# Editing a nanobody against Arabidopsis GEK1

The target is D-aminoacyl-tRNA deacylase (GEK1) from Arabidopsis thaliana.

Target sequence: MVTLIVATTADPASINPAAALLAMPGWTAGPILPPDIKSFSNKQTRVIQHDRSIVKEDDLDLRWEEATGEVVDEVIFLSRHTAVSNRPALTVHPIGVLHLKDGESPPQGGKPGWAALPSTRIGPWFRLLKKMAEAHGLVPEFEITLEATHHGPITNKPTMFLEIGSTEEYWKRQDAAQVMALLMWEGLGLGGSEEVGKWKSETGKRKVLLGIGGGHYAPRHMDIALKDDIWVGHLLSGYSLPMEDPTQTKTTPGENYIGGNWRQSIKAAFEATKASFPGGEILAHLDHKSFKGWQKKAITEFLAEESINVGKPNDFT

Starting nanobody, numbered sequentially along the chain: EVQLVESGGGLVQPGGSLRLSCAASGFTFSSYEMSWVRQAPGKGLEWVATIYTGGGSTDYVDSVKGRFTISRDNAKKSLYLQMNSLRAEDTAVYYCARISEDFWSGYYGMDVRGQGTLVTVSS

Predicted starting complex, target first:
Amino acid sequence: MVTLIVATTADPASINPAAALLAMPGWTAGPILPPDIKSFSNKQTRVIQHDRSIVKEDDLDLRWEEATGEVVDEVIFLSRHTAVSNRPALTVHPIGVLHLKDGESPPQGGKPGWAALPSTRIGPWFRLLKKMAEAHGLVPEFEITLEATHHGPITNKPTMFLEIGSTEEYWKRQDAAQVMALLMWEGLGLGGSEEVGKWKSETGKRKVLLGIGGGHYAPRHMDIALKDDIWVGHLLSGYSLPMEDPTQTKTTPGENYIGGNWRQSIKAAFEATKASFPGGEILAHLDHKSFKGWQKKAITEFLAEESINVGKPNDFT
Amino acid sequence: EVQLVESGGGLVQPGGSLRLSCAASGFTFSSYEMSWVRQAPGKGLEWVATIYTGGGSTDYVDSVKGRFTISRDNAKKSLYLQMNSLRAEDTAVYYCARISEDFWSGYYGMDVRGQGTLVTVSS
């Protein structure tokens, strides 16, 4: 079973970290993935480089297995991060398109109402990335942050994105690309050290964060993710939780039902997180300040109905 | 100083055609996925089409498939929307947007900042 690292030549924040990783020892040429995608192999790691939009190349895990006979265990995408803030960032996040309903077309790939299996490495690699970025002098220039679950492509195995942001100047930064390559090198154990962030079924009862609410950069959930031995699943920002304001929808007086896609979003994210962390203790953490009273009540009641445990920051130990 | 300037709107009869343009400046245009979004009177924003970086992949909302074509010219930093077989329900202000992951005002990830261009489809 192999880890598939995906880069695109269309994006310097994608291809430069891949090139930096491939410059390290032990890489050999691998098979060609149709139509003409070169691959490279090192131990249990495979790197492929295509030339299209990274969010539009679906099912690369299944396509790898079809072409090679090797089963993919997880997928890691290398990409740029775009931001109107222009702030430099190194980011880690799970993927999914939770805000759209069936029949809507997702402009950034994926499929409506879908959450990919989150990579188990998201939490541990976020902490490792922060440590490495500090040690290599990228902090405070680069903000080291998680991002909320968003976009595609479609995958069938545990997935995460590693990104360099947020403008062309920073996408091209070779020191940032080198730190991302070191993260993958150490995180996957390619230099001979023990790999980081692999979940074992025997691990059981470790705490797994399911983030609910907040902005795109998950500031309240990041405080939890920085704690030792905390694992991270999906992180649902407010935009993944569309809730219809009951004063605007003219609902029946006294009815507690709140319309919108927020129930399906929470359930999809929870089930995907559960599937990635067998035996893990999933705790939903609400960014309370991001919700109005009626939203918080509805979410809390739904979590109870679904038997999804709620965690306060001190419950993550 | 990111700027997006839409043009090419106007009044047209049903079945007619219009070509919208968007002039971009203040960022590396070729590095961004670009979209058209529209706002019908009294409605929220609706995504219309996206054109991706690299090989020129495109996506459309179902209601415009086969009638609208999104395109770009990276050398001219310009985005286009060719609209054919126009219908009354296409009446809206059309905006171009760049895709930006931290911009969550309005429609998800759509950085809308221009004045838009009005398209009116009326008999």
């Amino acid at each position: 079973m192999v880890t598939l690292i995906v880069a695109t030549t269309a994006d310097p924040a994608s291809i430069n970290p891949a090139a930096a990783l491939l410059a390290m020892p032990g890489w050999t040429a691998g098979p060609i993935l149709p139509p003409d995608i070169k691959s490279f192999s090192n131990k249990q790691t495979r790197v492929i480089q295509h030339d299209r939009s990274i969010v539009k190349e679906d099912d690369l895990d299944l396509r790898w297995e079809e072409a090679t006979g090797e089963v993919v265990d997880e997928v890691i995408f290398l990409s740029r991060h775009t931001a109107v803030s222009n702030r430099p960032a190194l980011t880690v996040h799970p993927i999914g398109v939770l805000h759209l309903k069936d029949g809507e077309s997702p402009p950034q790939g994926g499929k409506p109402g879908w959450a990919a299996l989150p990579s188990t490495r998201i939490g541990p690699w976020f902490r490792l990335l922060k440590k490495m970025a500090e040690a290599h002098g990228l902090v405070p220039e680069f903000e080291i942050t998680l991002e909320a679950t968003h976009h595609g492509p479609i995958t069938n195995k545990p997935t995460m994105f590693l990104e360099i942001g947020s403008t062309e100047e920073y996408w091209k930064r070779q020191d940032a690309a080198q730190v991302m390559a070191l993260l993958m090198w150490e995180g996957l154990g390619l230099g001979g050290s023990e790999e980081v962030g692999k979940w074992k079924s025997e691990t059981g009862k470790r705490k797994v964060l399911l983030g609910i609410g907040g902005g795109h950069y998950a500031p309240r959930h990041m405080d939890i993710a920085l704690k030792d031995d905390i694992w991270v699943g999906h992180l649902l920002s407010g935009y993944s939780l569309p809730m219809e304001d009951p004063t605007q929808t003219k609902t029946t007086p006294g009815e507690n039902y709140i319309g919108g896609n927020w129930r399906q979003s929470i359930k999809a994210a929870f089930e995907a997180t559960k599937a990635s962390f067998p035996g893990g203790e999933i705790l939903a953490h609400l960014d309370h300040k991001s919700f109005k009273g009626w939203q918080k009540k509805a979410i809390t009641e739904f979590l109870a109905e679904e038997s999804i445990n709620v965690g306060k920051p001190n419950d993550f130990t | 100083e990111v700027q997006l300037v839409e043009s090419g709107g106007g009044l047209v009869q049903p079945g007619g055609s219009l070509r919208l343009s968007c002039a971009a400046s203040g960022f590396t245009f070729s590095s961004y996925e670009m979209s058209w979004v529209r706002q019908a009177p009294g409605k929220g924003l609706e995504w219309v089409a996206t054109i991706y970086t690299g090989g020129g992949s495109t996506d459309y909302v179902d209601s415009v498939k086969g009638r609208f074509t999104i395109s770009r010219d990276n050398a001219k930093k310009s985005l286009y929307l060719q609209m054919n077989s126009l219908r009354a329900e296409d009446t809206a202000v059309y905006y171009c947007a760049r895709i930006s992951e931290d911009f969550w005002s309005g429609y998800y990830g759509m950085d809308v900042r221009g004045q838009g261009t009005l398209v009116t489809v009326s008999s």

Every structure and binding outcome here is computed rather than measured.

## Design 1: I99V/E101D

With I99V/E101D, the binder is predicted to grip the target about as tightly as the starting nanobody, our first reference. Both edits shorten a side chain in the CDR3 loop while keeping its character. Neither version docks convincingly, so there are no contacts to compare, and the reference stays.

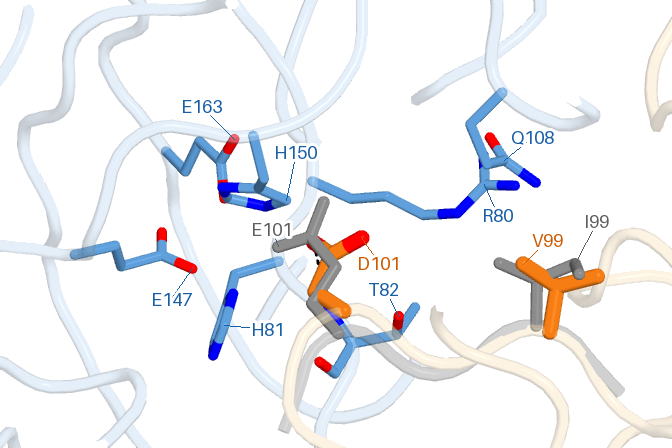
E101D and I99V near target His81, Thr82 and Gln108, with old side chains gray, new ones orange and target residues blue. The close-ups each come from a single predicted structure, whose polar contacts are dashed; only those that persist from model to model count as bonds in the text.

## Design 2: D102L/Y108N/M110L

D102L/Y108N/M110L is probably a neutral change for predicted binding. CDR3 gives up a charge and an aromatic ring, and the binder's placement remains uncertain. The edits are dropped.

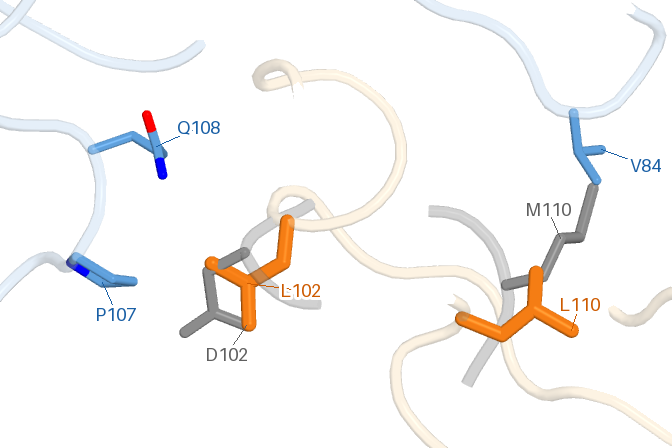
D102L and M110L near target Val84, Pro107 and Gln108, with the old binder overlaid on the new pose.

## Design 3: I99V

In models of the complex, the I99V variant binds about as favorably as the reference. Removing a single carbon leaves the nanobody without a dependable docking position, so the starting sequence stays.

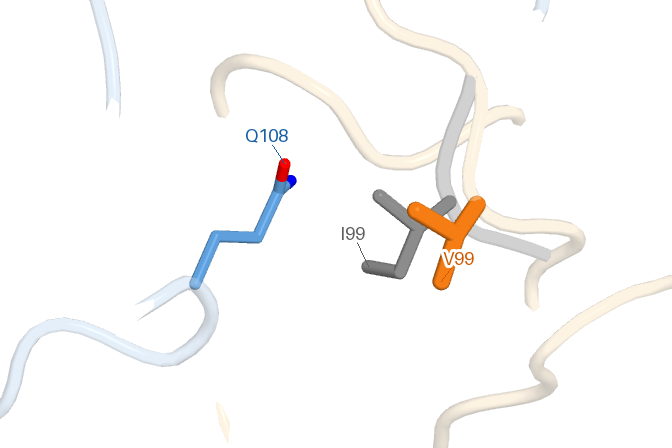
I99V beside target Gln108.

## Design 4: T50V/T53S/G56S/S57E

T50V/T53S/G56S/S57E is expected to make a tighter binder than the reference, and a defined interface appears. In CDR2, binder Glu57 forms a salt bridge with target Arg52 and a hydrogen bond to the backbone of target Ser53. Binder Val50 rests against target Pro107, a sensible nonpolar pairing.

Binder Ser53 only grazes target Arg80, and binder Ser56 makes no lasting contact. Glu57 and Val50 look like the useful additions, though neither is tested alone. All four edits enter the new reference.

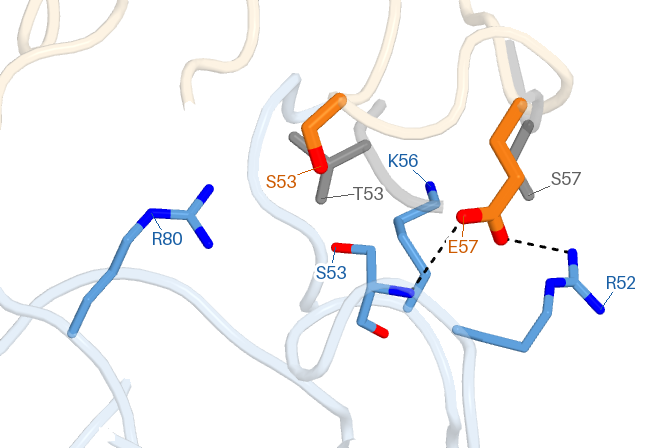
S57E and T53S with target Arg52, Ser53, Lys56 and Arg80.

## Design 5: D59L/D102L

For D59L/D102L, the computed verdict is strongly destabilizing for binding. In the reference, binder Asp59 pairs with the positive charge of target Lys56, while binder Asp102 hydrogen-bonds to target Tyr217 and the Val84 backbone. Leucine can do neither job, which may explain why the variant no longer docks reliably. The reference stays.

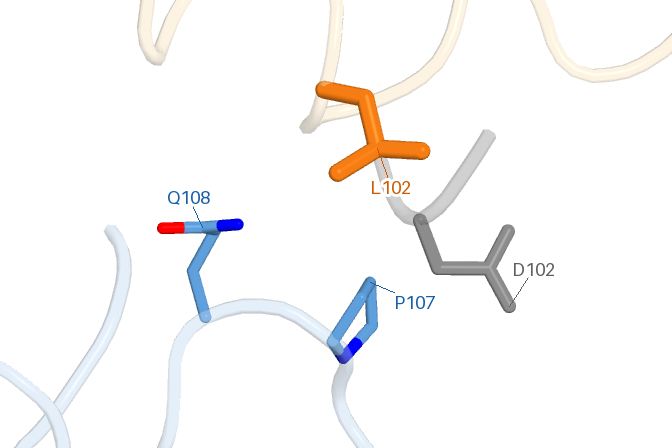
D102L with target Pro107 and Gln108, the old binder overlaid on the new pose.

## Design 6: E33T/R98N

The predicted effect of E33T/R98N is a much looser hold. Binder Glu33 forms a salt bridge with target Arg80 in the reference, whereas binder Arg98 only brushes target Ala83, Val84 and Asn86. Losing the bridge is the obvious suspect, but the variant has no trustworthy placement to confirm it. Neither edit is kept.

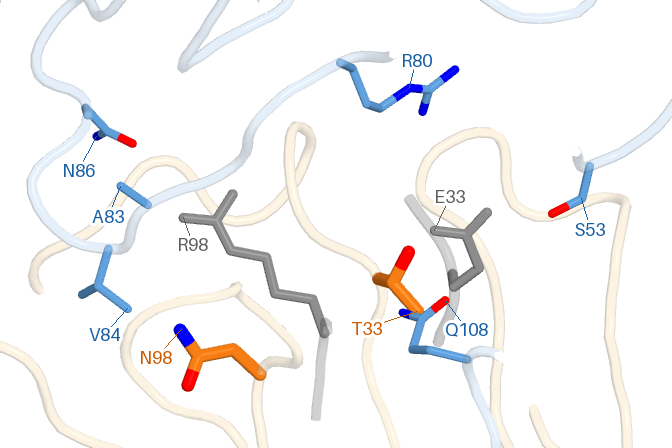
R98N and E33T with target Arg80, Ala83, Val84 and Asn86.

## Design 7: W104S/Y108W

Once W104S/Y108W is made, the modelled grip is about as tight as the reference's. Binder Ser104 loses the tryptophan's packing against target Tyr239, while binder Phe103 shifts from target Val84 to His150 and Tyr239. Binder Trp108 adds a hydrogen bond to target His99 but leaves Pro107. These trades may cancel, and the reference is unchanged.

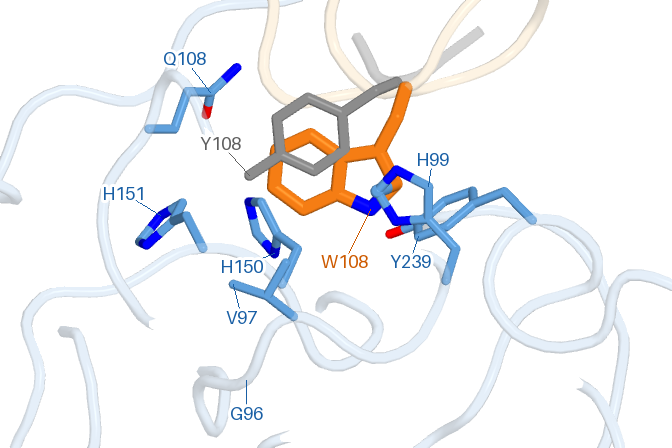
Y108W among target His99, Gln108, His150 and Tyr239.

## Design 8: W104E

W104E is probably neutral for predicted binding. The binder exchanges tryptophan packing on target Tyr239 for a glutamate that lies against target His216 and hydrogen-bonds to its backbone. The exchange appears even, and the edit is set aside.

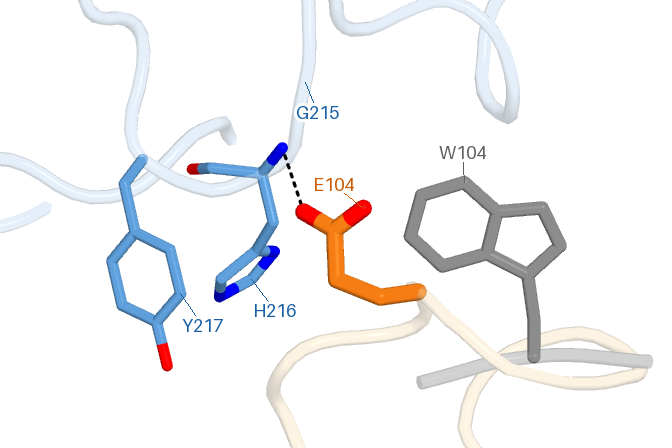
W104E near target Gly215, His216 and Tyr217, with the old binder overlaid on the new pose.

## Design 9: W104D/Y108W

In the modelled complex, W104D/Y108W binds more favorably than the reference. Binder Asp104 fits against target Gly215 and His216, bonding to the latter's backbone, and binder Trp108 meets target His99 and Leu100. Nearby, binder Ser100 gains a hydrogen bond to the target's Thr82 backbone, while binder Asp102 loses its bonds to target Val84 and Tyr217.

Design 7 differs only in having serine at 104, so aspartate matters in this setting. Glutamate makes a similar bond without benefit, suggesting that the shorter reach, or the pairing with Trp108, also counts. Both edits carry forward.

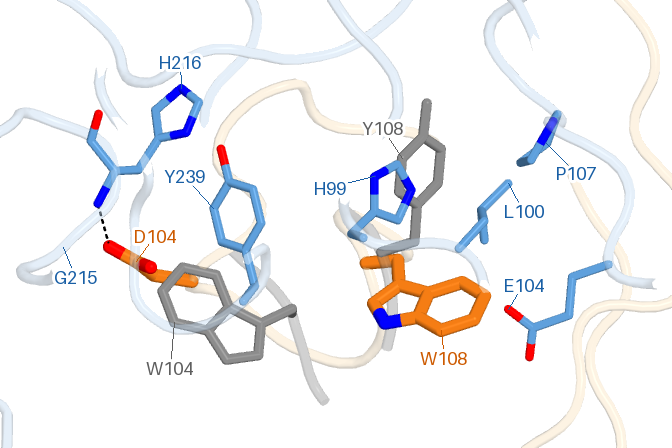
Y108W and W104D with target His99, Leu100, Gly215 and His216.

## Design 10: S30D/F103W/S105T/W108Y

S30D/F103W/S105T/W108Y is expected to bind more tightly than the reference. Binder Trp103 touches the same target residues as phenylalanine (His99, Gln108, His150 and Tyr239), and its larger ring may fill that space better. The restored binder Tyr108 lies against target His99 and Tyr239, and its backbone bonds to target Gln108.

Binder Asp30 has no steady partner, Thr105 eases away from target Val84, and the binder's Asp59 salt bridge disappears. Even so, this set becomes the reference.

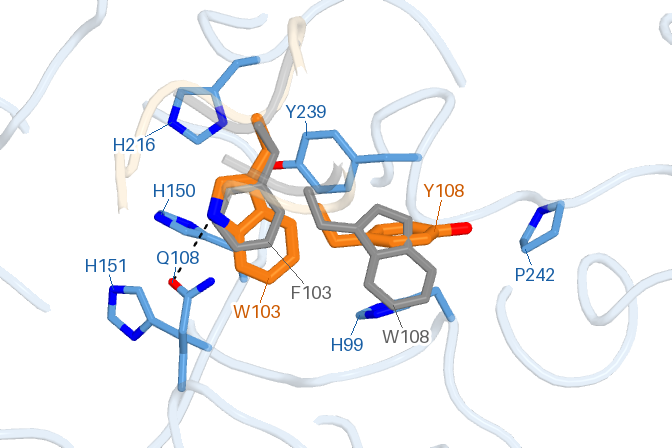
F103W and W108Y among target His99, Gln108, His150 and Tyr239.

## Design 11: Y52F/I99Y/D102V/D111F

The prediction for Y52F/I99Y/D102V/D111F is sharply destabilized binding, with no clear docking position. The binder loses the Tyr52 hydroxyl, which bonds to the target's Pro107 backbone, and the Asp102 carboxylate beside target Ala83 and Tyr217. Bulky rings also replace binder Ile99, next to target Gln108, and binder Asp111, near target Val84. Any of these could contribute, and all are dropped.

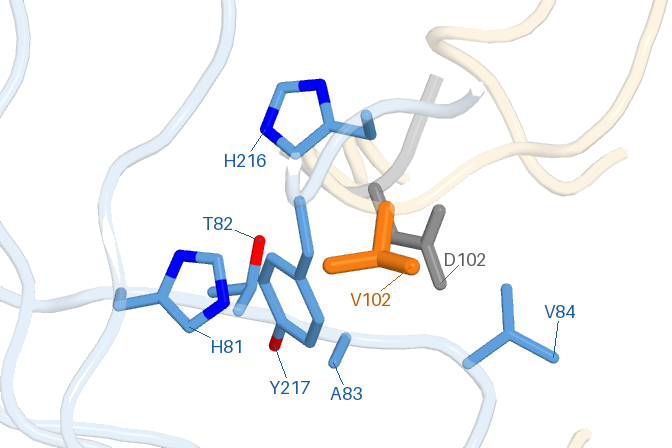
D102V with target Thr82, Ala83, Val84 and Tyr217.

## Design 12: D30S/I99M/S100T/T105S

D30S/I99M/S100T/T105S tightens the binder's predicted hold. Binder Met99 keeps isoleucine's contact with target Gln108, and binder Thr100 trades serine's hydrogen bond for packing against target Thr82 and Ala83. The restored serines at 30 and 105 make little or no contact.

Binder Asp59 regains its salt bridge to target Lys56, and binder Asp102 switches its hydrogen bonding from the target's Thr82 backbone to that of Val84. The benefit may therefore be spread across the interface. This is the new reference.

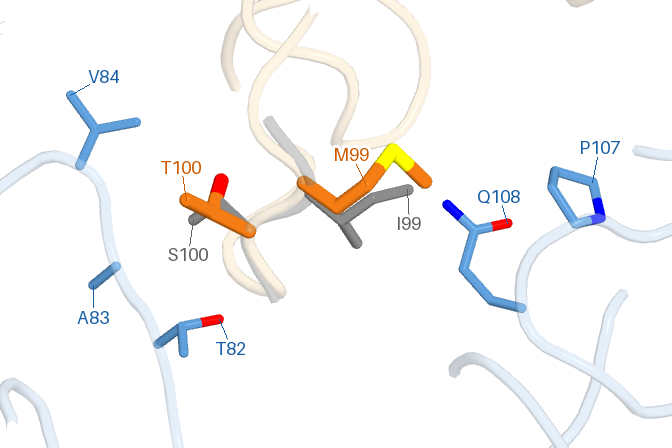
S100T and I99M with target Thr82, Ala83 and Gln108.

## Design 13: T100S/W103Y/M110F

With T100S/W103Y/M110F, the binder is predicted to grip far more loosely than the reference. Binder Tyr103 hydrogen-bonds to target Gln108 but lacks tryptophan's packing on target His99 and His151. Binder Ser100 only skims the surface, Phe110 finds no steady partner, and Glu101 loses backbone bonds to target Thr82 and His150. The smaller side chains at 100 and 103 may seat the loop less snugly. The reference stays.

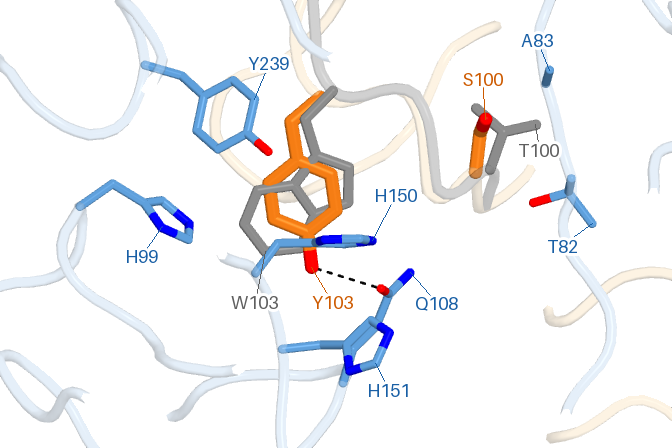
W103Y and T100S with target Thr82, His99, Gln108 and His151.

## Design 14: S31N/S53T

S31N/S53T probably gives a better binder, by prediction. In CDR1, binder Asn31 keeps serine's backbone bond to target Arg80 and its packing on Trp171, and adds a hydrogen bond to target Glu168. Binder position 53 only grazes Arg80 either way, so the longer reach of the amide is the likelier explanation. Although binder Tyr32 loses contact with target Trp171, both edits join the reference.

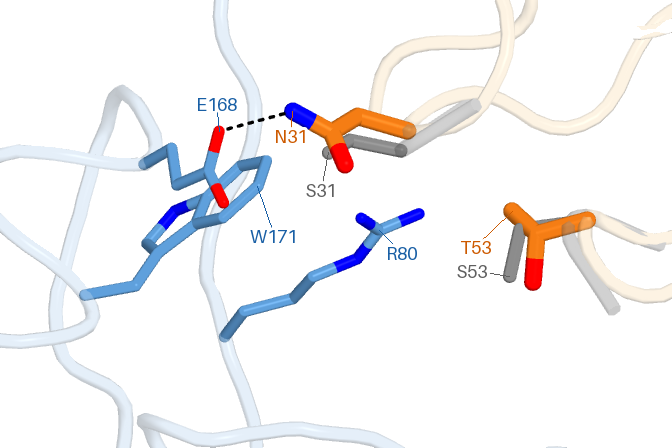
S31N and S53T with target Arg80, Glu168 and Trp171.

## Design 15: Y32W/T53S/S105F

In the computed complex, Y32W/T53S/S105F binds far less favorably than the reference. Local contacts do not explain this: binder Trp32 still meets target Thr82, binder Ser53 still brushes Arg80, and binder Phe105 gains packing on Val84. Elsewhere, binder Val50 leaves target Pro107 and binder Glu57 loses a bond to target Ser53, so the larger rings may shift the overall fit. The edits are discarded.

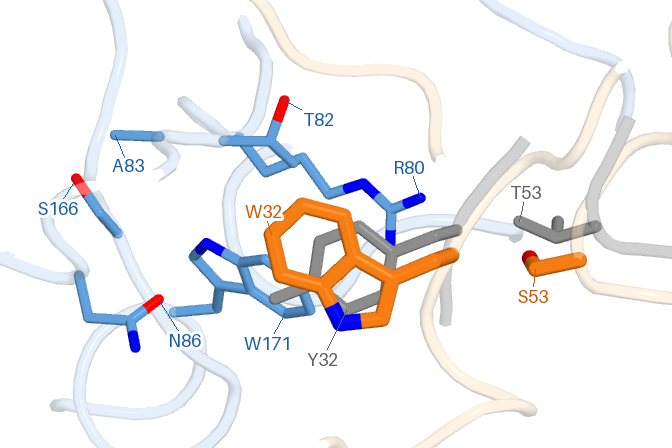
Y32W and T53S near target Arg80, Thr82 and Trp171.

## Design 16: S56Q/S105Y

S56Q/S105Y is expected to make a much looser binder, and its placement becomes uncertain. In the reference, binder Ser56 has no stable contact and Ser105 just reaches target Val84. As in design 15, a ring at 105 may disturb the fit, though neither design isolates it. The reference holds.

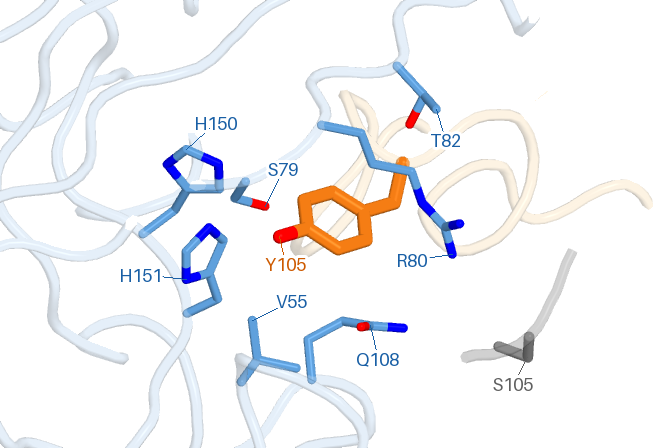
S105Y near target Arg80, Thr82 and Gln108, with the old binder overlaid on the new pose.

## Design 17: N31Q/V50W/M110L

For N31Q/V50W/M110L, the modelled verdict is heavily destabilizing for binding. Binder Gln31 touches target Glu168 and Trp171 but loses asparagine's hydrogen bonds. Binder Trp50 meets target Ser53 and Lys56 instead of Pro107, possibly displacing binder Tyr52, which loses its contacts with target Val55, Lys56 and Pro107. Binder Leu110 makes no lasting contact. None of the edits is kept.

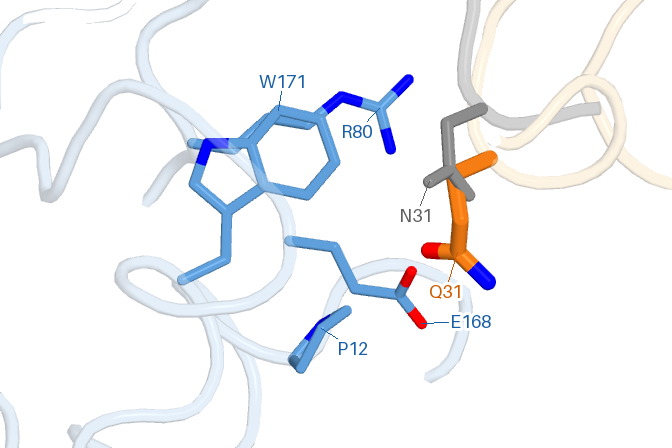
N31Q with target Arg80, Glu168 and Trp171.

## The resulting nanobody

Design 14 is the best overall, with a confidently modelled interface and far better predicted binding than the start. Its net edits are S31N/T50V/G56S/S57E/I99M/S100T/F103W/W104D.

Final sequence: EVQLVESGGGLVQPGGSLRLSCAASGFTFSNYEMSWVRQAPGKGLEWVAVIYTGGSETDYVDSVKGRFTISRDNAKKSLYLQMNSLRAEDTAVYYCARMTEDWDSGYYGMDVRGQGTLVTVSS

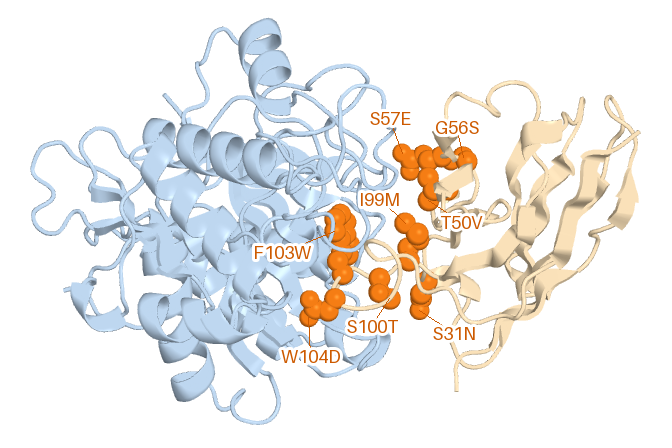
The final complex, with the target pale blue, the binder pale orange and side chains that differ from the start as orange spheres.

## What GEK1 wants from a binder

The predictions favor acidic binder residues facing the target's basic ones: Glu33 at Arg80, Glu57 beside Arg52, and Asp59 at Lys56. Around them, they favor a compact Val50 and a hydrogen-bonding Tyr52 against target Pro107, and Asn31 reaching target Glu168.

In CDR3, the favored binder sets a large aromatic, Trp103, among target His99, His150, His151 and Tyr239, with its own Tyr108 alongside. Binder Met99 and Thr100 supply packing, while Glu101, Asp102 and Asp104 hydrogen-bond to the target loops around Thr82 and His216.

The predictions argue against hydrophobic replacements for the interface acids, bulky rings at binder positions 50 and 105, and smaller side chains at 100 and 103. Because these edits come in combinations, the overall pattern is better supported than any single substitution.